Side-chain swaps in a minibinder designed against phosphopantetheine adenylyltransferase

Target, phosphopantetheine adenylyltransferase: MPKVAVGGTFQYLHDGHARLIEKAFEIAGDGKVYIGLTSDEMLQKNHSIDNYENRRVRLLEYIDEMEIPKEKYEITRLNDPCGPTVEEDFDYIVVSPETYPVALKINRIREKKGKNPLEIVYVEYVMAEDGTPISSTRIAKGEIDRHGKMKRESQA

Starting binder, 94 residues: SNEPFSFDFFGELSDAVYEAGLTQKEVKEVMGLVNVLDVNNRTIALMAEAAEEAKDKKKFAKELLELLRYFVKEGIDDEEKLFEEVKKFKKKFQ

Co-folded model of the target and the binder:
Amino acid sequence: MPKVAVGGTFQYLHDGHARLIEKAFEIAGDGKVYIGLTSDEMLQKNHSIDNYENRRVRLLEYIDEMEIPKEKYEITRLNDPCGPTVEEDFDYIVVSPETYPVALKINRIREKKGKNPLEIVYVEYVMAEDGTPISSTRIAKGEIDRHGKMKRESQA
Amino acid sequence: SNEPFSFDFFGELSDAVYEAGLTQKEVKEVMGLVNVLDVNNRTIALMAEAAEEAKDKKKFAKELLELLRYFVKEGIDDEEKLFEEVKKFKKKFQ
């Protein structure tokens, strides 16, 4: 049964995050998805980010809306990017462009420990309406919503 | 693990170079090369900042990719040298 890792901050749960999570469950099949959720201590303070517990509750609600049974996944707190995937027997890690370097480094660490590499599954950006990627930064700036639809500027 | 990773700096770089005009394949390559070179957070942040501020963003991002390819091809393991080259590129593209 595949053990699939996926990590992130998941602040806005935008369509890029949806694609990442859907891919993880697709790969896992009858196996299990292990979602690493970044602790507040890991985060850069460039924009407003909800605390860990609020992000975790929203992530649980999001996956529940996908009608995925709770036994098919678990959420773990990440206090560093290496997390459990450097030691434990995982099969796959699902990544975005921002987490791809982390997965490559995890495999380097695993190799030094005599462990099999994780199979890295790279998920490309999901596009907003204007043909640029959906990103947390654009959502934080109010340029797009979490589905990549352009926000109407409030002029009046 | 002796060195923490930083997700936020990687995200800033990947977003910046894609919005600058790199293809999705080129973005993946940038992020892979940054890992091969073990680029520190300071230099990653400078790359992202430079890409966001560049007058000709696409040309900057393409030349940044070529710089990273060059460092890997030549086996240059010198973080300070990379940082200084990115500073030169930033100034060149202002």
């Amino acid at each position: 049964m595949p053990k699939v890792a996926v990590g992130g901050t998941f602040q806005y749960l935008h369509d890029g995050h949806a694609r990442l999570i859907e891919k993880a469950f697709e790969i896992a099949g009858d196996g299990k998805v292990y979602i690493g959720l970044t602790s507040d201590e890991m985060l850069q303070k460039n924009h407003s980010i909800d605390n860990y517990e609020n992000r975790r509750v929203r992530l649980l609600e999001y996956i529940d809306e996908m009608e995925i049974p709770k036994e098919k996944y678990e959420i773990t707190r990440l206090n560093d990017p290496c997390g459990p995937t450097v030691e434990e027997d995982f099969d796959y890690i699902v990544v975005s462009p921002e987490t791809y370097p982390v997965a490559l480094k995890i495999n380097r660490i695993r190799e030094k420990k005599g462990k099999n590499p994780l199979e890295i599954v790279y998920v490309e950006y999901v596009m907003a309406e204007d043909g640029t990627p959906i990103s947390s930064t654009r959502i934080a700036k109010g340029e797009i919503d979490r589905h990549g639809k352009m926000k109407r500027e409030s002029q009046a | 693990s002796n060195e923490p990773f930083s997700f936020d700096f990687f995200g800033e770089l990947s977003d910046a170079v894609y919005e600058a005009g790199l293809t999705q394949k080129e973005v993946k390559e940038v992020m892979g090369l940054v890992n091969v070179l073990d680029v520190n957070n300071r230099t990653i942040a400078l790359m992202a900042e430079a890409a966001e501020e560049a007058k000709d963003k696409k040309k900057f991002a393409k030349e940044l990719l070529e710089l990273l390819r060059y460092f890997v091809k030549e086996g240059i393991d010198d973080e300070e040298k990379l940082f200084e080259e990115v500073k030169k590129f930033k100034k060149k593209f202002q």

The site combined a largely nonpolar target patch around Met42, Pro81, Pro101 and Val102 with loops bearing Gln44, Glu98 and Tyr125. The binder's first helix laid Phe7 and Phe10 on the patch, while its Ser14 and Asp15 hydrogen-bonded to target Tyr125. Its second helix ran from that tyrosine past target Tyr100 to target Arg108.

All structures and changes in binding described here were predicted, and none was measured. Each variant was compared with the parent sequence, meaning the best design up to that point. Swaps always refer to binder residues.

(1) The swap p.Phe5Leu was expected to give a stronger binder and was carried forward. From the binder's N-terminal loop, Phe5 had rested against target Pro81, Val102 and Lys105, whereas leucine touched only Pro81 in this model. Fewer contacts did not explain the gain, although the smaller side chain may have fitted more easily.

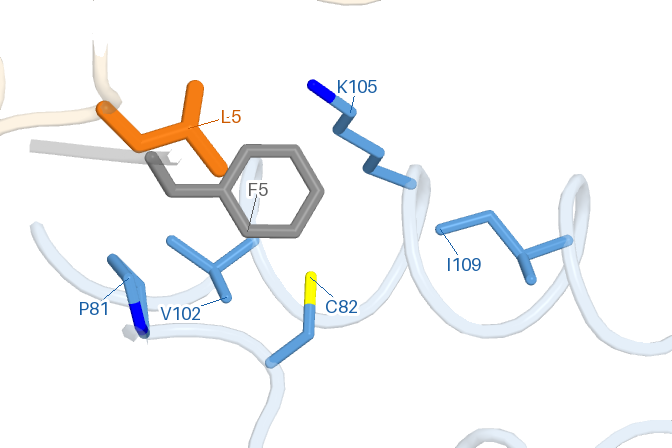
The p.Phe5Leu swap, with the old side chain in gray, the new one in orange, and target Pro81, Cys82, Val102, Lys105 and Ile109 in blue. Throughout, dashed lines are the polar contacts of just the one model drawn; the text follows the consensus of the predictions, so the two can differ.

(2) With p.Phe10Val, a much weaker binder was predicted, and the parent sequence stood. In the first helix, Phe10 had covered target Glu98, Pro101 and Val102. Valine fell short of Val102, binder Phe7 lost target Thr99, and binder Asp15 came close to the like-charged target Glu98. New contacts from the binder's N-terminal loop did not compensate. Short and β-branched, valine probably suited both the patch and the helix poorly.

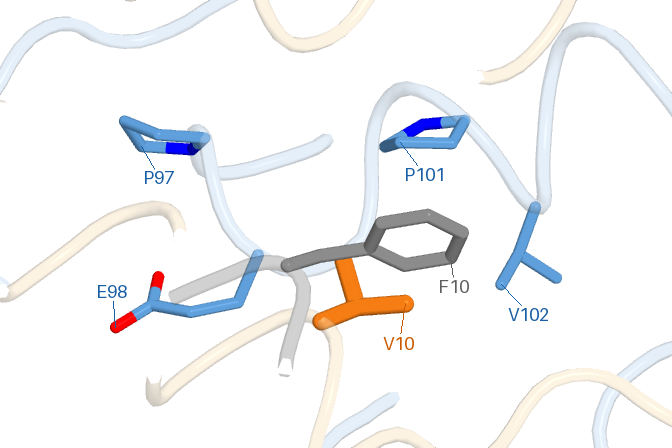
The p.Phe10Val swap beside target Pro97, Glu98, Pro101 and Val102.

(3) The p.Tyr18Ser variant was expected to bind far more weakly and was set aside. Further along the first helix, Tyr18 had lain against target Tyr125, Met127 and Pro133. With serine, the binder could not be placed reliably. A small hydroxyl side chain may be a poor match for this nonpolar surface, and serine also tends to destabilize helices.

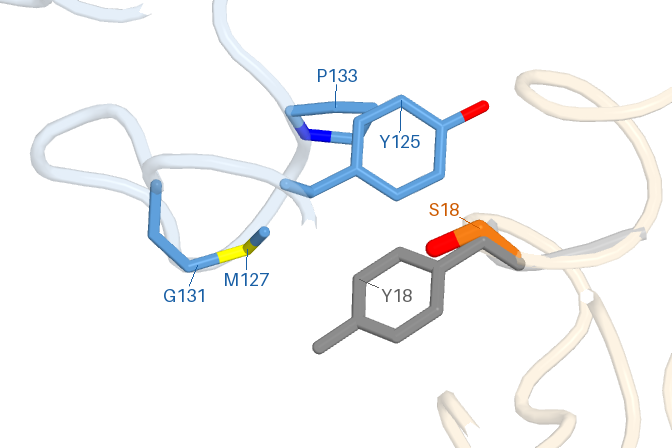
The p.Tyr18Ser variant overlaid on the parent's pose, with target Tyr125, Met127, Gly131 and Pro133.

(4) For p.Val36Glu, the prediction was a stronger binder, which became the parent sequence. Neither residue at this second-helix position made a lasting contact with the target, so the interface offered no explanation. Glutamate's greater helix propensity may have helped.

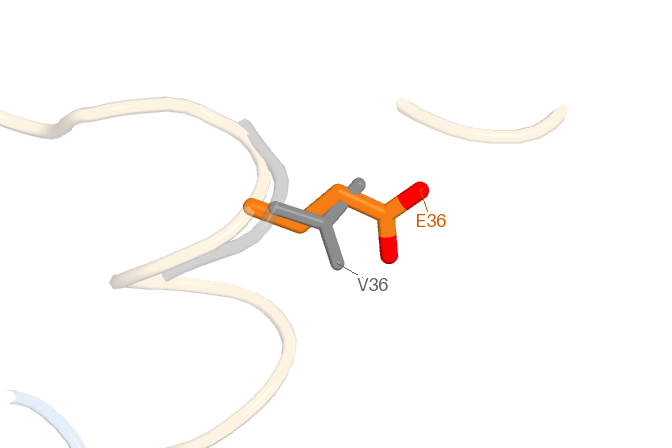
The p.Val36Glu swap, with no target residue near enough to be drawn.

(5) Introducing p.Asp38Gln gave an expected weaker binder, so aspartate stayed. This loop position engaged the target steadily in neither model, leaving the loss unexplained by direct contacts. One possibility was that the negative charge had complemented nearby target Lys105 and Arg108.

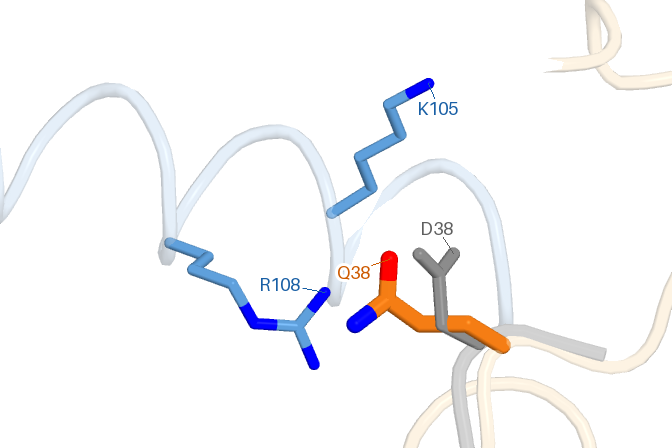
The p.Asp38Gln swap near target Lys105 and Arg108.

(6) The combination p.Ser6Glu/p.Phe10Gly/p.Gly11Ala/p.Tyr18Ala was predicted to be a much weaker binder and was not retained. The binder shifted on the site, and its Gly10 kept none of the ring's packing on target Glu98, Pro101 and Val102, although binder Ala11 now met that glutamate. Binder position 6 lost a glancing contact with target Gln44, Ala18 held only target Tyr125, and Leu5 parted from target Lys105. Stripping the side chain from position 10 was a plausible cause, given variant 2, but was not isolated.

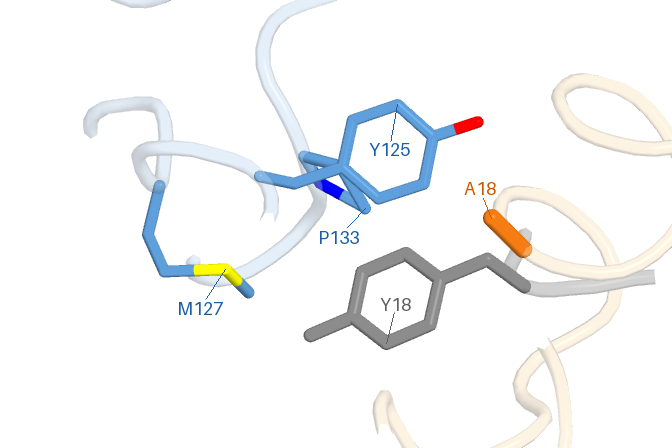
The p.Tyr18Ala swap within variant 6, with target Tyr125, Met127 and Pro133.

(7) On its own, p.Tyr18Ala was expected to make a stronger binder, and it entered the parent sequence. Alanine gave up target Met127 but still touched target Tyr125 and Pro133. The ring was therefore dispensable, and the contrast with serine suggested that nonpolar character or helix stability mattered more than size. The result also showed that variant 6 had concealed a swap that was favorable by itself.

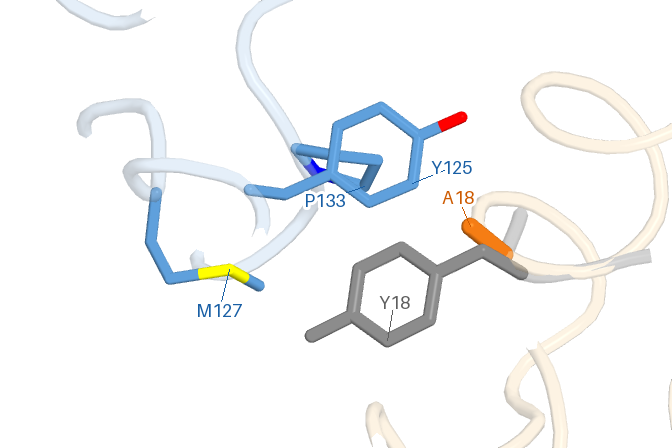
The p.Tyr18Ala swap against target Tyr125, Met127 and Pro133.

(8) For p.Phe10His/p.Asp15Ser/p.Val27Ser/p.Lys28Arg, far weaker binding was predicted, and the parent sequence was kept. In the parent, binder Phe10 had covered the nonpolar patch and Asp15 had hydrogen-bonded to target Tyr125 and Thr137. On the binder's second helix, Val27 had grazed target Pro97, Tyr122 and Tyr125, and Lys28 had lain along target Tyr100 and Tyr122. The variant yielded no dependable complex. Greater polarity at binder positions 10 and 27 may have been costly, but no single swap could be blamed.

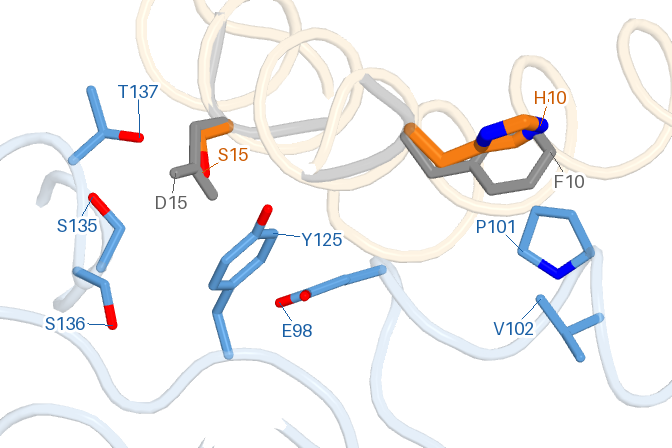
The p.Asp15Ser and p.Phe10His swaps overlaid on the parent's pose, with target residues including Glu98, Pro101, Val102, Tyr125 and Thr137.

(9) The swap p.Phe9Ile left expected binding about the same and was not adopted at this step. Phe9, in the binder's first helix, had leaned on target Gln44, which isoleucine only brushed, while binder Phe7 gained target Leu78. Either the glutamine contact was worth little or the two changes offset each other.

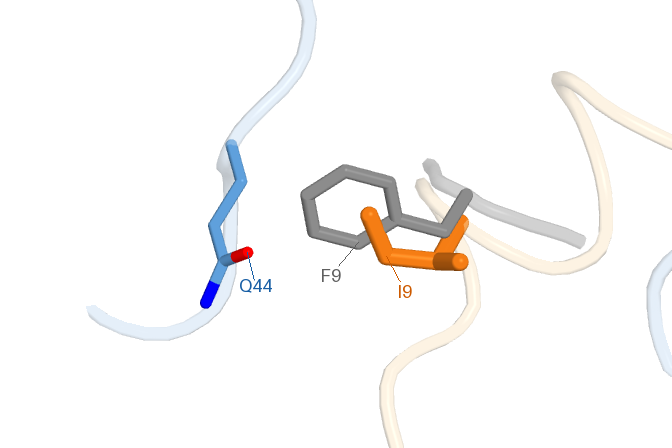
The p.Phe9Ile swap next to target Gln44.

(10) The p.Gln24Pro variant was expected to be a much weaker binder and was dropped. Early in the second helix, Gln24 had packed against target Glu124 and Tyr125 and hydrogen-bonded to the tyrosine's backbone. Proline kept only the Glu124 contact, and binder Ala18 lost target Pro133. Lacking glutamine's reach and amide group, proline probably loosened the hold on this target loop.

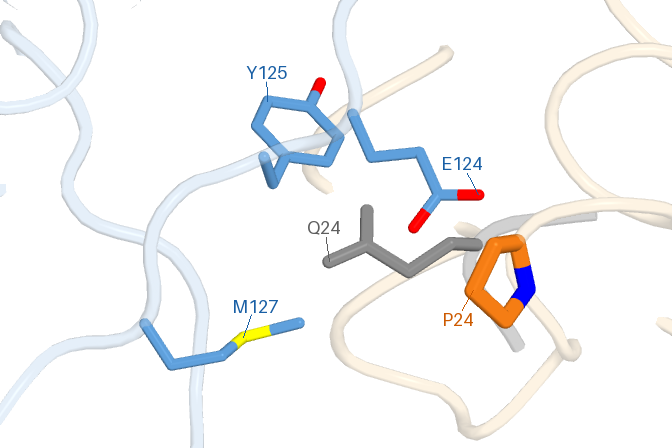
The p.Gln24Pro swap with target Glu124, Tyr125 and Met127.

(11) With p.Ala18Met, a binder of similar strength was predicted, and alanine remained. Methionine regained target Met127 while keeping target Tyr125 and Pro133, to no evident benefit. This fitted the inference that position 18 favored a nonpolar, helix-forming residue without needing bulk.

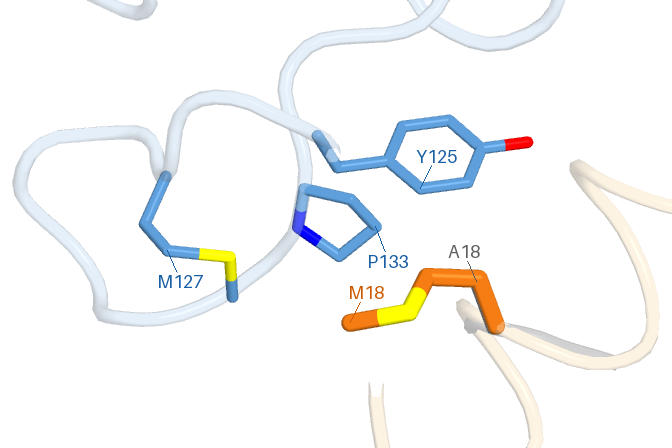
The p.Ala18Met swap beside target Tyr125, Met127 and Pro133.

(12) The combination p.Phe9Ile/p.Phe10Leu/p.Glu12Asp/p.Asn35Ala was expected to be a stronger binder, and all four swaps were carried forward. Binder Asp12 formed a salt bridge with target Lys45, where glutamate had had no steady partner, and Ile9 let go of target Gln44. Binder Ala35 preserved the packing on target Pro101 and Leu104 and hydrogen-bonded to target Arg108 through its backbone. Binder Leu10 touched target Glu98 and Pro101 but not Val102, which binder Leu5 picked up, while binder Phe7 traded target Gly8 for Met42. No swap could be credited individually. Because leucine reached the same residues as valine in variant 2, the missed Val102 contact alone was unlikely to explain that earlier loss.

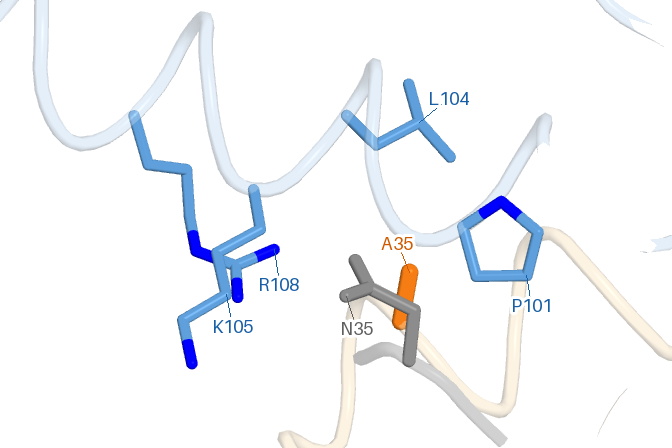
The p.Asn35Ala swap within variant 12, with target Pro101, Leu104, Lys105 and Arg108.

(13) After p.Ala35Gly, predicted binding was essentially unchanged, and the parent sequence stood. Glycine lost the packing on target Pro101 and Leu104 but kept the backbone hydrogen bond to target Arg108, which needs no side chain. New contacts of binder Met31 with target Pro97 and binder Asp38 with target Arg108 may have made up the difference.

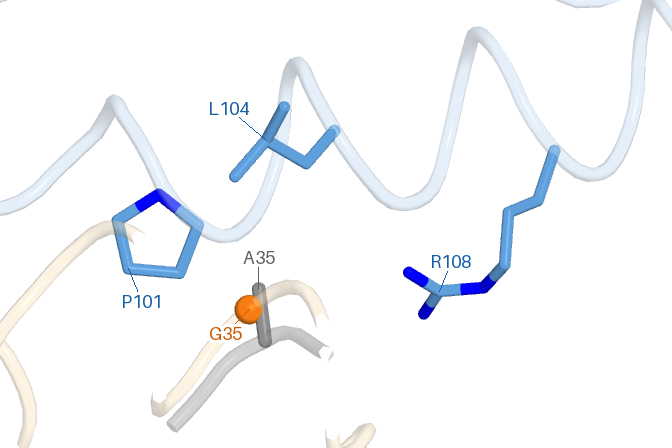
The p.Ala35Gly swap near target Pro101, Leu104 and Arg108.

(14) The p.Asp15Glu variant was expected to be neither a stronger nor a weaker binder and was not kept. Glutamate retained the backbone hydrogen bond to target Tyr125 but exchanged aspartate's other hydrogen bond for packing on target Tyr125 and Ser135. Binder Ser14 also lost its backbone bond to that tyrosine. The longer side chain's packing appeared to balance the lost polar contacts.

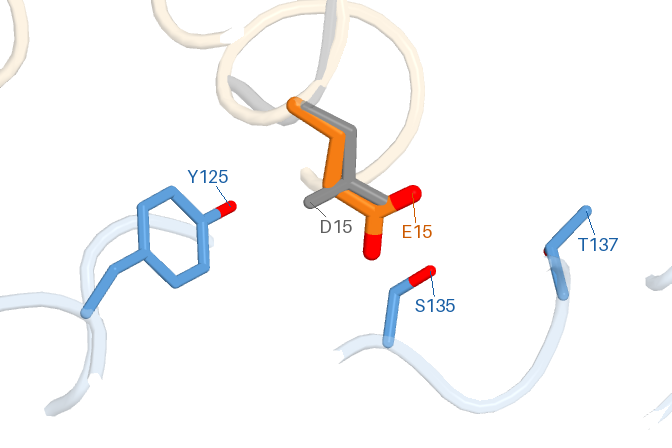
The p.Asp15Glu swap with target Tyr125, Ser135 and Thr137.

(15) Introducing p.Asp12Ser gave a binder of comparable predicted strength, and aspartate was retained. The salt bridge to target Lys45 disappeared, and serine found no regular partner. The bridge thus seemed to contribute little, as is common for ion pairs exposed to water, and was unlikely to account alone for the gain in variant 12.

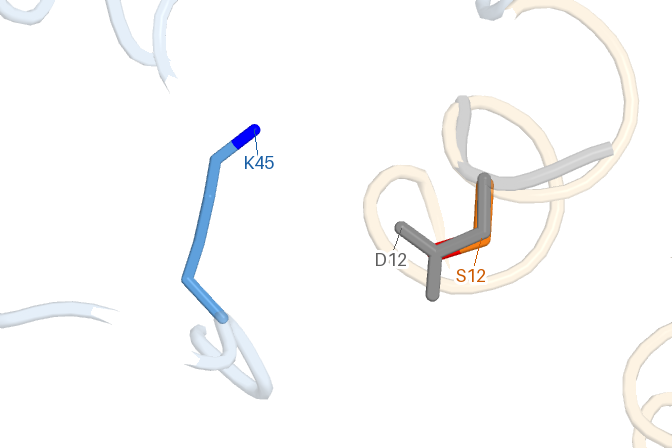
The p.Asp12Ser swap next to target Lys45.

The best design overall was variant 12: SNEPLSFDILGDLSDAVAEAGLTQKEVKEVMGLVAELDVNNRTIALMAEAAEEAKDKKKFAKELLELLRYFVKEGIDDEEKLFEEVKKFKKKFQ

It carried p.Phe5Leu/p.Phe9Ile/p.Phe10Leu/p.Glu12Asp/p.Tyr18Ala/p.Asn35Ala/p.Val36Glu and was expected to be a much stronger binder than the starting design. Its interface was modelled with confidence.

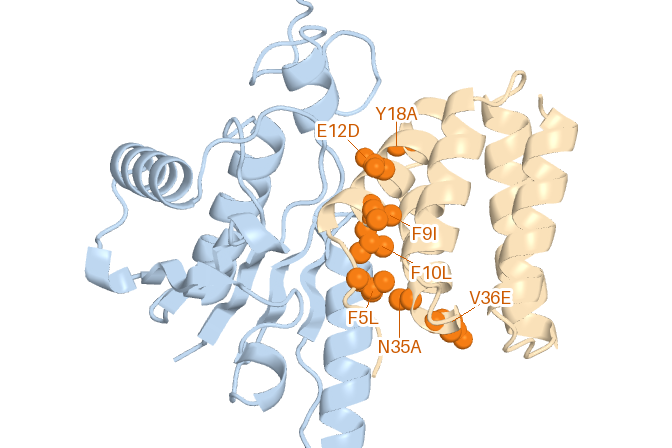
The whole final complex, with the target in pale blue, the binder in pale orange, and side chains that differ from the start as orange spheres.

Taken together, the predictions favored a binder that covered the target's nonpolar patch and hydrogen-bonded to its flanking loops. Binder Phe7, never varied, sat against target Thr38, Met42, Pro81, Thr99 and Val102, supported by leucine at binder position 5 and a sizeable hydrophobic residue, phenylalanine or leucine, at 10. Binder Ser14, Asp15 and Gln24 held target Tyr125, with glutamate tolerated at 15. Binder Asp8 bonded to the backbone of target Gln44 and Lys45, and binder Lys28 and Met31 covered target Tyr100 and Pro101, though none of these three was tested alone. Elsewhere on the binder, the models preferred alanine or methionine at 18, glutamate at 36, and aspartate at 38, which paired with target Arg108 in the final complex. Positions 9, 12 and 35 tolerated the swaps tried. The predictions argued against valine at 10, serine at 18, proline at 24 and glutamine at 38, and less certainly against glycine or histidine at 10, which appeared only alongside other swaps.